# Side-chain choices in a minibinder against a DUF1433 protein

A methionine, set in a loop between a proline and a glycine, marked the binding site on the target, a DUF1433 domain-containing protein from Bacillaceae. An 86-residue minibinder met this loop and the nearby strands, and each mutant was compared with the working design, the best up to that point. Every structure and outcome here reflects a computational prediction of the interface, not a laboratory measurement.

Target sequence: MNQQTYDDETIQKAMETAESYLKNNYKDIQSVEFDDKDFTSPMGGFLVTGKINGTAKFSVSMDNNFRVGSLGRGHGFPEEKDECKDKTCDY

Starting binder: SPKVDAKITVNGNRVVIRATVDGKSLPLKISVSKKGLVTIDFDSPDGKIEFIHLEVRVDLKTRILKVKVDLEKPKAVVIFVIQLTN

Predicted starting complex, target first:
Amino acid sequence: MNQQTYDDETIQKAMETAESYLKNNYKDIQSVEFDDKDFTSPMGGFLVTGKINGTAKFSVSMDNNFRVGSLGRGHGFPEEKDECKDKTCDY
Amino acid sequence: SPKVDAKITVNGNRVVIRATVDGKSLPLKISVSKKGLVTIDFDSPDGKIEFIHLEVRVDLKTRILKVKVDLEKPKAVVIFVIQLTN
């Protein structure tokens, strides 16, 4: 087994975490589609990418404890929920 | 390989990167929360630049921000290393 290789269940949890983060912190998340890519990071953790609502691209990074560290927001990204603008909402 | 130019403006925990990649605009707006969550806005409404992913890491002690932009169109990786201000 390779170092920094994650099993499918761990990668699935990273994907579910990214989706939960998006849905709990942003308005109007109607669909989340994941890219067909390896989401592992050579430095550890995960870099999960895809599209929201068929249009807006996202890039969510997280550590091995599934804590989100960054979000990249593409054109047309929904607004944050009002209660989440001063703090990250639970996910 | 693509030609990259950038002008970076830093105001505390906010960074504006005005960059071009092969003459095409790559505007990035970055904010870092008090707890270190980084949000990066990439807005290319004409689709001339597309990203694969945007990743950033911040060291809250040194206040150094490392930004990696992995572009699909054009194919390129662009990295910025930025000192945040107070």
């Amino acid at each position: 087994m390779n170092q920094q290789t994650y099993d499918d269940e761990t990668i699935q949890k990273a994907m579910e975490t990214a989706e939960s983060y998006l849905k709990n912190n942003y308005k109007d998340i109607q669909s989340v589609e994941f890219d067909d890519k390896d989401f592992t990071s050579p430095m550890g953790g995960f870099l999960v990418t895809g599209k929201i609502n068929g249009t807006a691209k996202f890039s969510v990074s997280m550590d091995n404890n599934f804590r989100v560290g960054s979000l990249g927001r593409g054109h047309g990204f929904p607004e944050e929920k009002d209660e989440c603008k001063d703090k990250t909402c639970d996910y | 390989s693509p030609k990259v130019d950038a002008k970076i403006t830093v105001n505390g925990n906010r960074v504006v990167i005005r960059a071009t990649v092969d003459g095409k605009s790559l505007p990035l707006k970055i904010s870092v929360s008090k707890k270190g969550l980084v949000t990066i806005d990439f807005d290319s409404p004409d689709g001339k630049i597309e990203f694969i992913h945007l990743e950033v890491r911040v060291d809250l002690k040194t206040r150094i921000l490392k930004v990696k932009v992995d572009l699909e169109k054009p194919k390129a990786v662009v990295i910025f290393v930025i000192q945040l201000t107070n």

## 1. Phe42→Val

Phe42, in the binder's fourth strand, made backbone hydrogen bonds with target Arg73 and His75. The valine mutant was predicted to perform on par with the starting design and was set aside. Only the bond to Arg73 survived, suggesting that the other was dispensable.

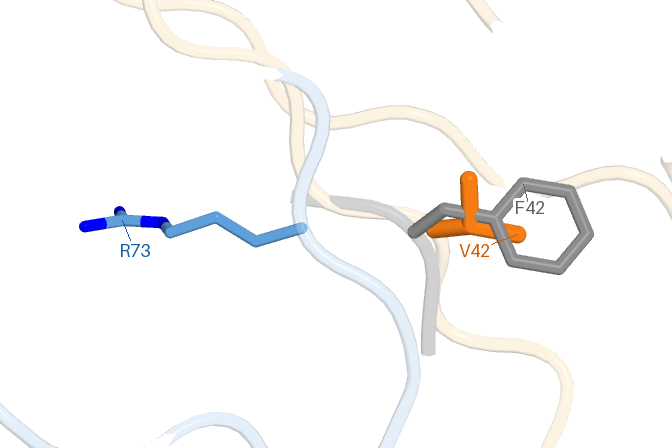
Phe42→Val beside target Arg73, with the old side chain gray, the new one orange and the target blue. Each close-up shows one of several predicted models, with close polar atoms joined by dashes; the discussion ignores those that don't recur across predictions.

## 2. Asp41→Asn and Phe51→Trp

Binder Asp41 formed a salt bridge with target Arg73, while Phe51, in the binder's fifth strand, lay against target Lys57 and Gly74. The double mutant matched the working design in predicted binding and was not kept. Asparagine hydrogen-bonded to Arg73, and tryptophan spread along target Lys57, Phe58 and Ser59, perhaps replacing the old contacts with others of similar worth.

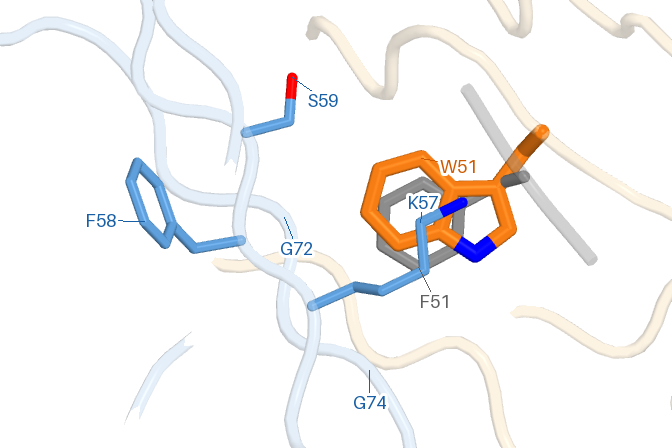
Phe51→Trp with target Lys57, Phe58, Ser59 and Gly74.

## 3. Asp41→Gln

This substitution removed the binder's charge opposite target Arg73. The modelled interface was likely as good as before, and Asp41 stayed. Glutamine rested against the arginine and hydrogen-bonded to it and to the backbone of target Gly74, so a neutral polar partner apparently sufficed.

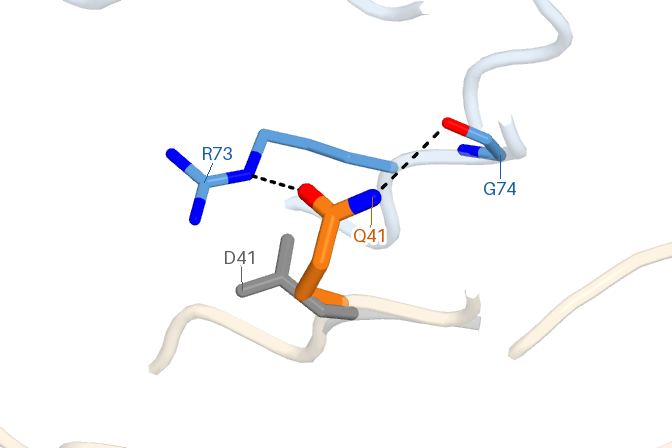
Asp41→Gln with target Arg73 and Gly74.

## 4. His53→Ser

His53, in the binder's fifth strand, leaned on target Leu47 and Thr49. Serine yielded a binder predicted to grip far more firmly, and this became the working design. Ser53 touched only Leu47, while binder Ile40 gained contact with target Gly72. The histidine ring may have crowded the target's strands, with a smaller residue letting the surfaces settle together.

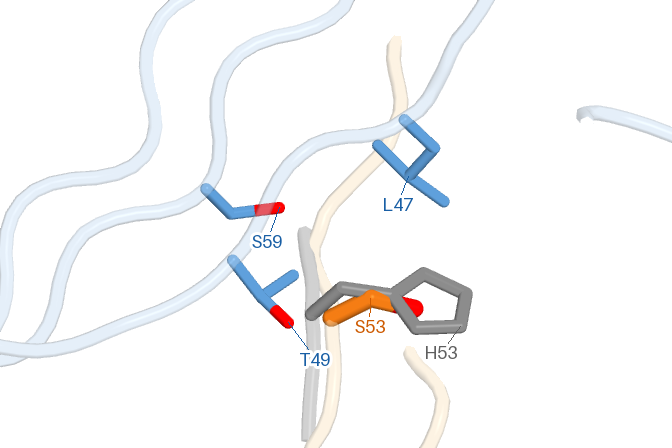
His53→Ser with target Leu47, Thr49 and Ser59.

## 5. Glu55→Ile

Farther along that strand, binder Glu55 hydrogen-bonded to target Ser41 and touched Met43 and Leu47. Isoleucine made predicted binding weaker and was rejected. It met target Leu47 and Ser61 but no longer reached the methionine loop. Lost contacts need not have been the cause, since a rigid, branched hydrocarbon may simply have suited this partly polar spot poorly.

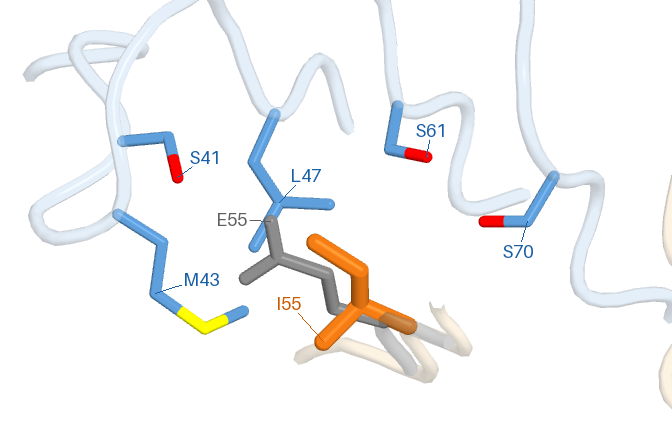
Glu55→Ile with target Ser41, Met43, Leu47 and Ser61.

## 6. Val38→Met and Ile40→Asp

Binder Val38 and Ile40 paired, backbone to backbone, with target Gly69, Leu71 and Arg73, and touched Ser70 and Gly72, respectively. Replacing both was a large loss for predicted binding, and neither substitution was kept. The backbone bonds persisted, but both packing contacts disappeared. Shielding aspartate's charge from water was a plausible cost, although methionine's share could not be separated.

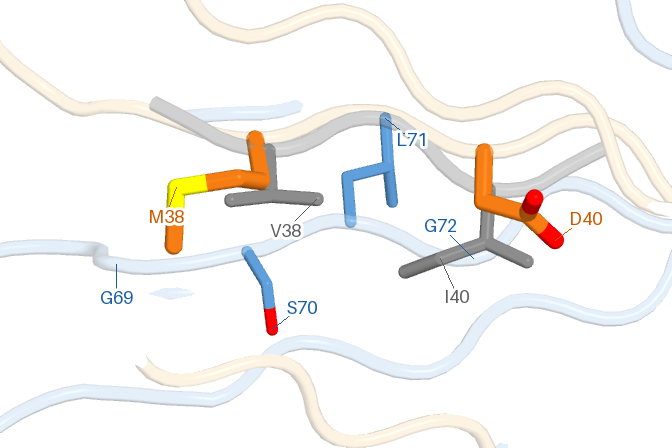
Val38→Met and Ile40→Asp with target Gly69, Ser70, Leu71 and Gly72.

## 7. Arg57→Gln

Binder Arg57 lay against target Met43 and hydrogen-bonded to the backbone of neighbouring Gly44. The glutamine mutant was expected to perform about as well as the working design, which stood. Glutamine only grazed Met43, implying that the arginine's hold on the loop added little.

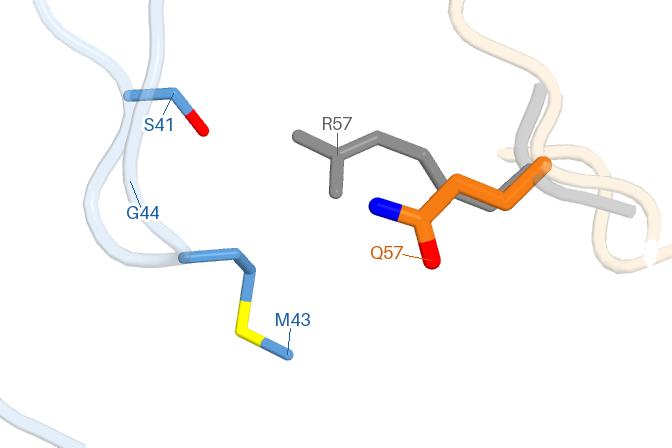
Arg57→Gln with target Ser41, Met43 and Gly44.

## 8. Ile52→Gly and Lys68→Arg

Binder Ile52 brushed target Lys37 and Thr49, and Lys68, in the binder's sixth strand, had no lasting partner on the target. The mutant was predicted to outbind the working design, and both substitutions were carried forward. The Gly52 backbone hydrogen-bonded to Lys37, and Arg68 settled against target Pro42 and Met43. Binder Glu55 also reached target Ser61, and binder Lys66 reached Met43. Greater backbone freedom or fuller coverage of the loop could have helped, but neither substitution was tested alone.

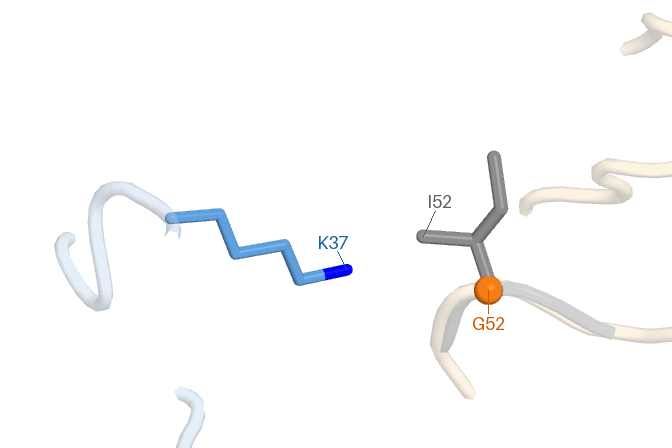
Ile52→Gly with target Lys37.

## 9. Phe51→Tyr

This substitution added a hydroxyl to the binder ring lying against target Lys57 and Gly74. The computed interface was probably equal to that of the working design, so phenylalanine remained. Tyrosine hydrogen-bonded to the Gly74 backbone, a gain possibly offset by losses elsewhere, including the bond from binder Gly52 to target Lys37.

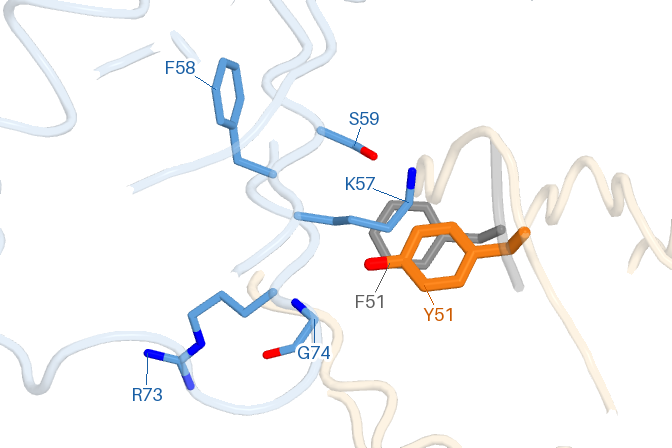
Phe51→Tyr with target Lys57, Phe58, Ser59 and Gly74.

## 10. Lys66→Trp and Arg68→Phe

Both binder residues touched target Met43, and Arg68 also met Pro42 of the same loop. The aromatic pair gave a binder predicted to hold about as firmly, and it was not adopted. Neither ring found a consistent target contact, which suggested that the sixth strand's contacts were optional.

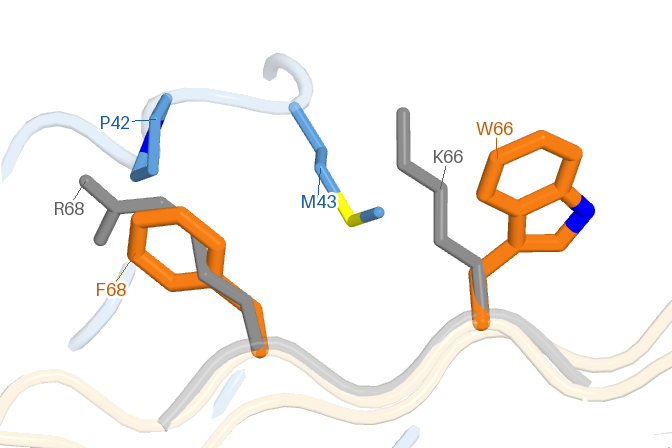
Lys66→Trp and Arg68→Phe with target Pro42 and Met43.

## 11. Arg57→Ser

Serine replaced the binder arginine that reached target Met43 and Gly44. It made no appreciable difference to predicted binding, and Arg57 was retained. Serine scarcely reached Met43, and binder Lys66 lost that contact too, another sign that close coverage of the methionine was not essential.

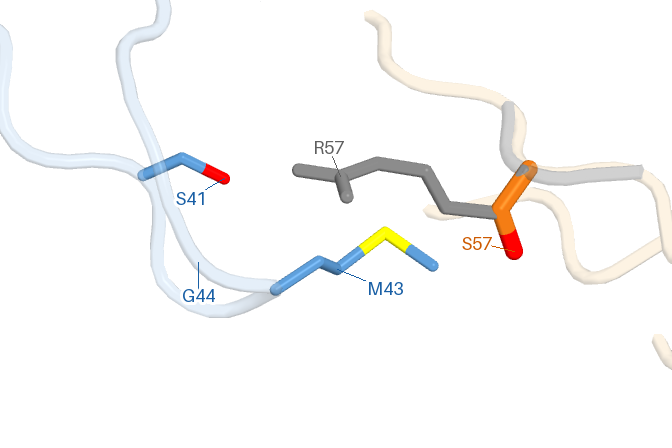
Arg57→Ser with target Ser41, Met43 and Gly44.

## 12. Leu54→Val

Binder Leu54 sat against target Gly72 and bonded through its backbone to target Ser59. Shortening it was a non-event for modelled binding, leaving the working design unchanged. Valine kept the bond but left Gly72, which binder Phe42 now touched along with target Lys57 and Arg73. That repacking may have balanced the loss of some contacts with target His75.

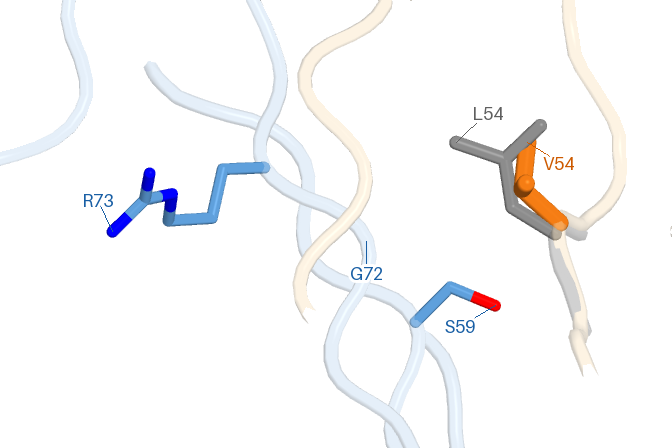
Leu54→Val with target Ser59, Gly72 and Arg73.

## 13. Asp43→Gly and Gly52→Lys

Binder Asp43 hydrogen-bonded to target His75, as the backbone of binder Gly52 did to target Lys37. The mutant was predicted to perform level with the working design and was set aside. Both bonds vanished, and the new lysine merely skimmed target Lys37 and Thr49. Neither bond, it seemed, was indispensable.

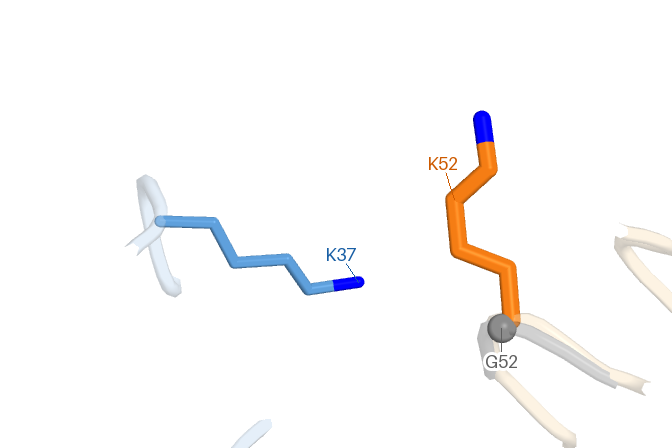
Gly52→Lys with target Lys37.

## 14. Thr39→Tyr and Arg57→Asp

Binder Thr39 rested on target Arg73, while binder Arg57 engaged target Met43 and Gly44. This mutant roughly matched the working design in computed binding and was not taken further. Tyrosine covered target Leu71 and Arg73 and hydrogen-bonded to Glu80. Aspartate hardly met Met43, which binder Lys66 and Arg68 also released. The effects may have cancelled, or each may have been small.

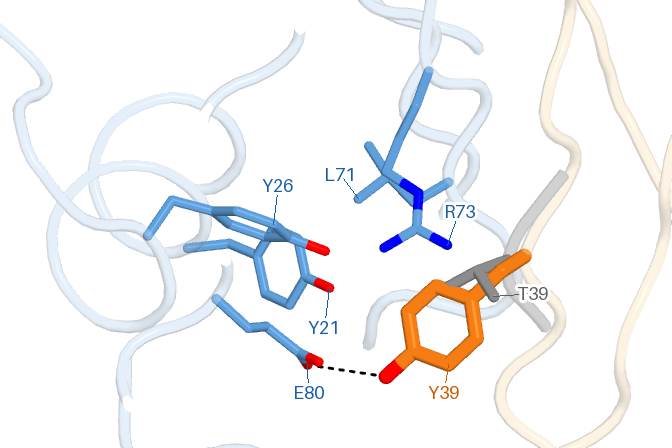
Thr39→Tyr with target Tyr21, Tyr26, Leu71, Arg73 and Glu80.

## 15. Ser53→Glu and Arg68→Glu

Binder Ser53 touched target Leu47, and binder Arg68 lay over target Pro42 and Met43. With both glutamates, the predicted interface was likely worse, and the mutant was dropped. Glu53 gained a salt bridge to target Lys37, but Glu68 disengaged, and binder Gly52, Glu55 and Val56 lost their hydrogen bonds to target Lys37, Ser41 and Ser70. Renewed bulk at position 53 was a reasonable suspect, though the charge reversal at 68 could have contributed.

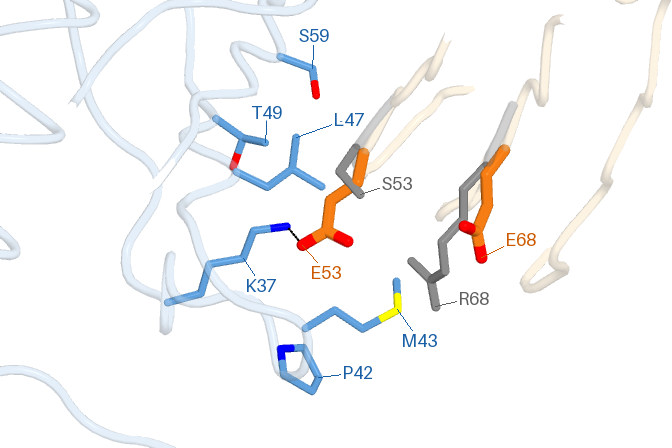
Ser53→Glu and Arg68→Glu with target Lys37, Pro42, Met43 and Leu47.

## 16. Ile40→Arg

Binder Ile40 lay against target Gly72, between its backbone bonds to Leu71 and Arg73. Arginine yielded a binder predicted to grip far less firmly, so isoleucine stayed. The backbone bonds held, but the side chain left Gly72, and binder Asp43 and Pro45 lost interactions with target His75. Since the earlier mutant carrying aspartate here also fared badly, this position probably needed a compact nonpolar group and tolerated neither charge.

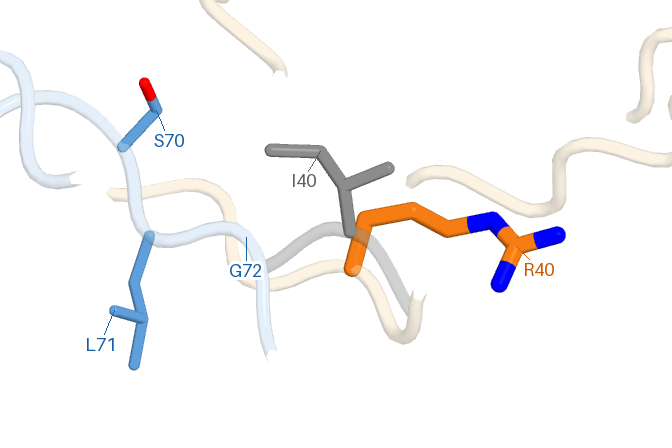
Ile40→Arg with target Ser70, Leu71 and Gly72.

## 17. Leu54→Val and Val56→Gly

The backbones of binder Leu54 and Val56 hydrogen-bonded to target Ser59 and Ser70, respectively, and the leucine touched target Gly72. The two substitutions made predicted binding stronger, and both entered the working design. Those contacts all survived, while binder Leu37 gained target Ser70 and binder Phe42 gained target Lys57 and Gly72. Binder Ile40, Pro45 and Phe51 gave up some packing.

Because Leu54→Val alone had changed little, the gain pointed to Gly56, by itself or together with Val54. Removing its side chain may have let the fifth strand fit more comfortably over the target.

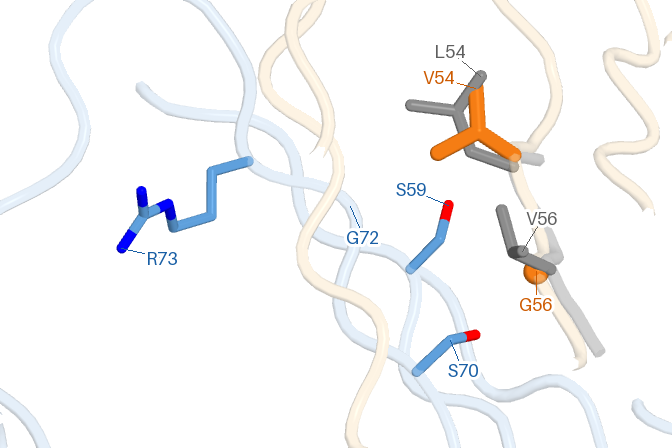
Leu54→Val and Val56→Gly with target Ser59, Ser70, Gly72 and Arg73.

## 18. Glu55→Ser

Binder Glu55 now touched target Met43, Leu47 and Ser61 and hydrogen-bonded to Ser41. Serine was neither a gain nor a loss for predicted binding, and glutamate was kept. Only the Leu47 contact remained. The earlier penalty for isoleucine therefore probably arose from its shape or nonpolar character more than from the missing hydrogen bond.

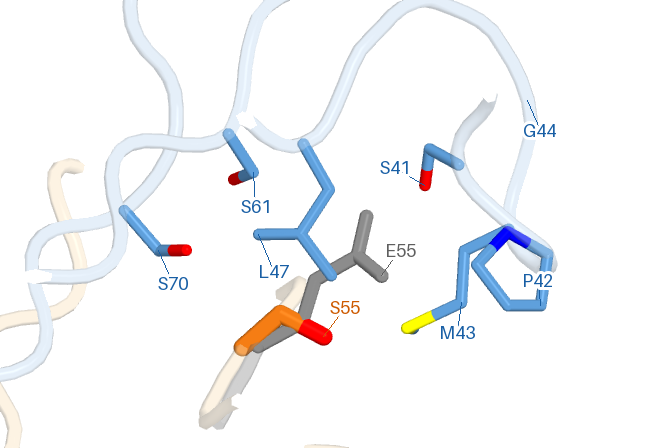
Glu55→Ser with target Ser41, Met43, Leu47 and Ser61.

## 19. Asp43→Gly and Arg68→Phe

Binder Asp43 touched and hydrogen-bonded to target His75, while binder Arg68 covered target Pro42 and Met43. The mutant was predicted to perform on par with the working design and was not adopted. Glycine let go of His75, and phenylalanine kept only Met43, again suggesting that these loop contacts were secondary.

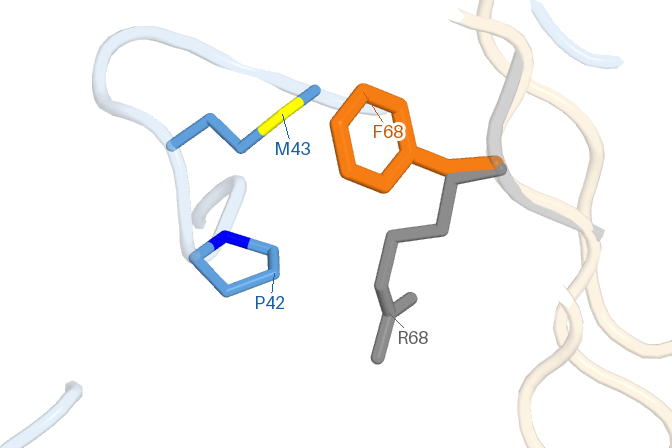
Arg68→Phe with target Pro42 and Met43.

## What the target wanted from a binder

The best design overall was mutant 17, which carried Ile52→Gly, His53→Ser, Leu54→Val, Val56→Gly and Lys68→Arg. It was predicted to bind far better than the start, and its interface was modelled with confidence.

Final binder: SPKVDAKITVNGNRVVIRATVDGKSLPLKISVSKKGLVTIDFDSPDGKIEFGSVEGRVDLKTRILKVRVDLEKPKAVVIFVIQLTN

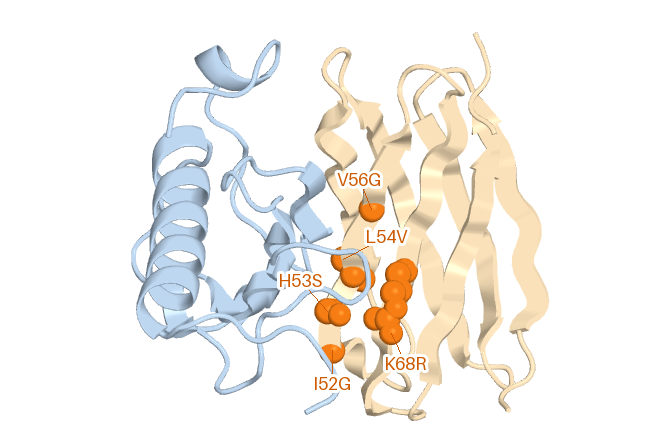
The final complex, with the target pale blue, the binder pale orange and the side chains that differ from the start as orange spheres.

The predictions favored a binder whose fourth strand paired, through the backbones of Val38, Ile40 and Phe42, with target Gly69, Leu71 and Arg73, and kept a nonpolar side chain at position 40. On the fifth strand they favored small residues: most clearly serine at 53, probably glycine at 56 alongside valine at 54, and less certainly glycine at 52. Position 55 did best with a polar residue, long or short.

Binder positions 41, 43, 51, 57, 66 and 68 accepted several replacements, and extra hydrogen bonds or larger rings were no guarantee of improvement. The predictions argued against charge at 40, bulk at 53, isoleucine at 55 and the pairing of glutamates at 53 and 68.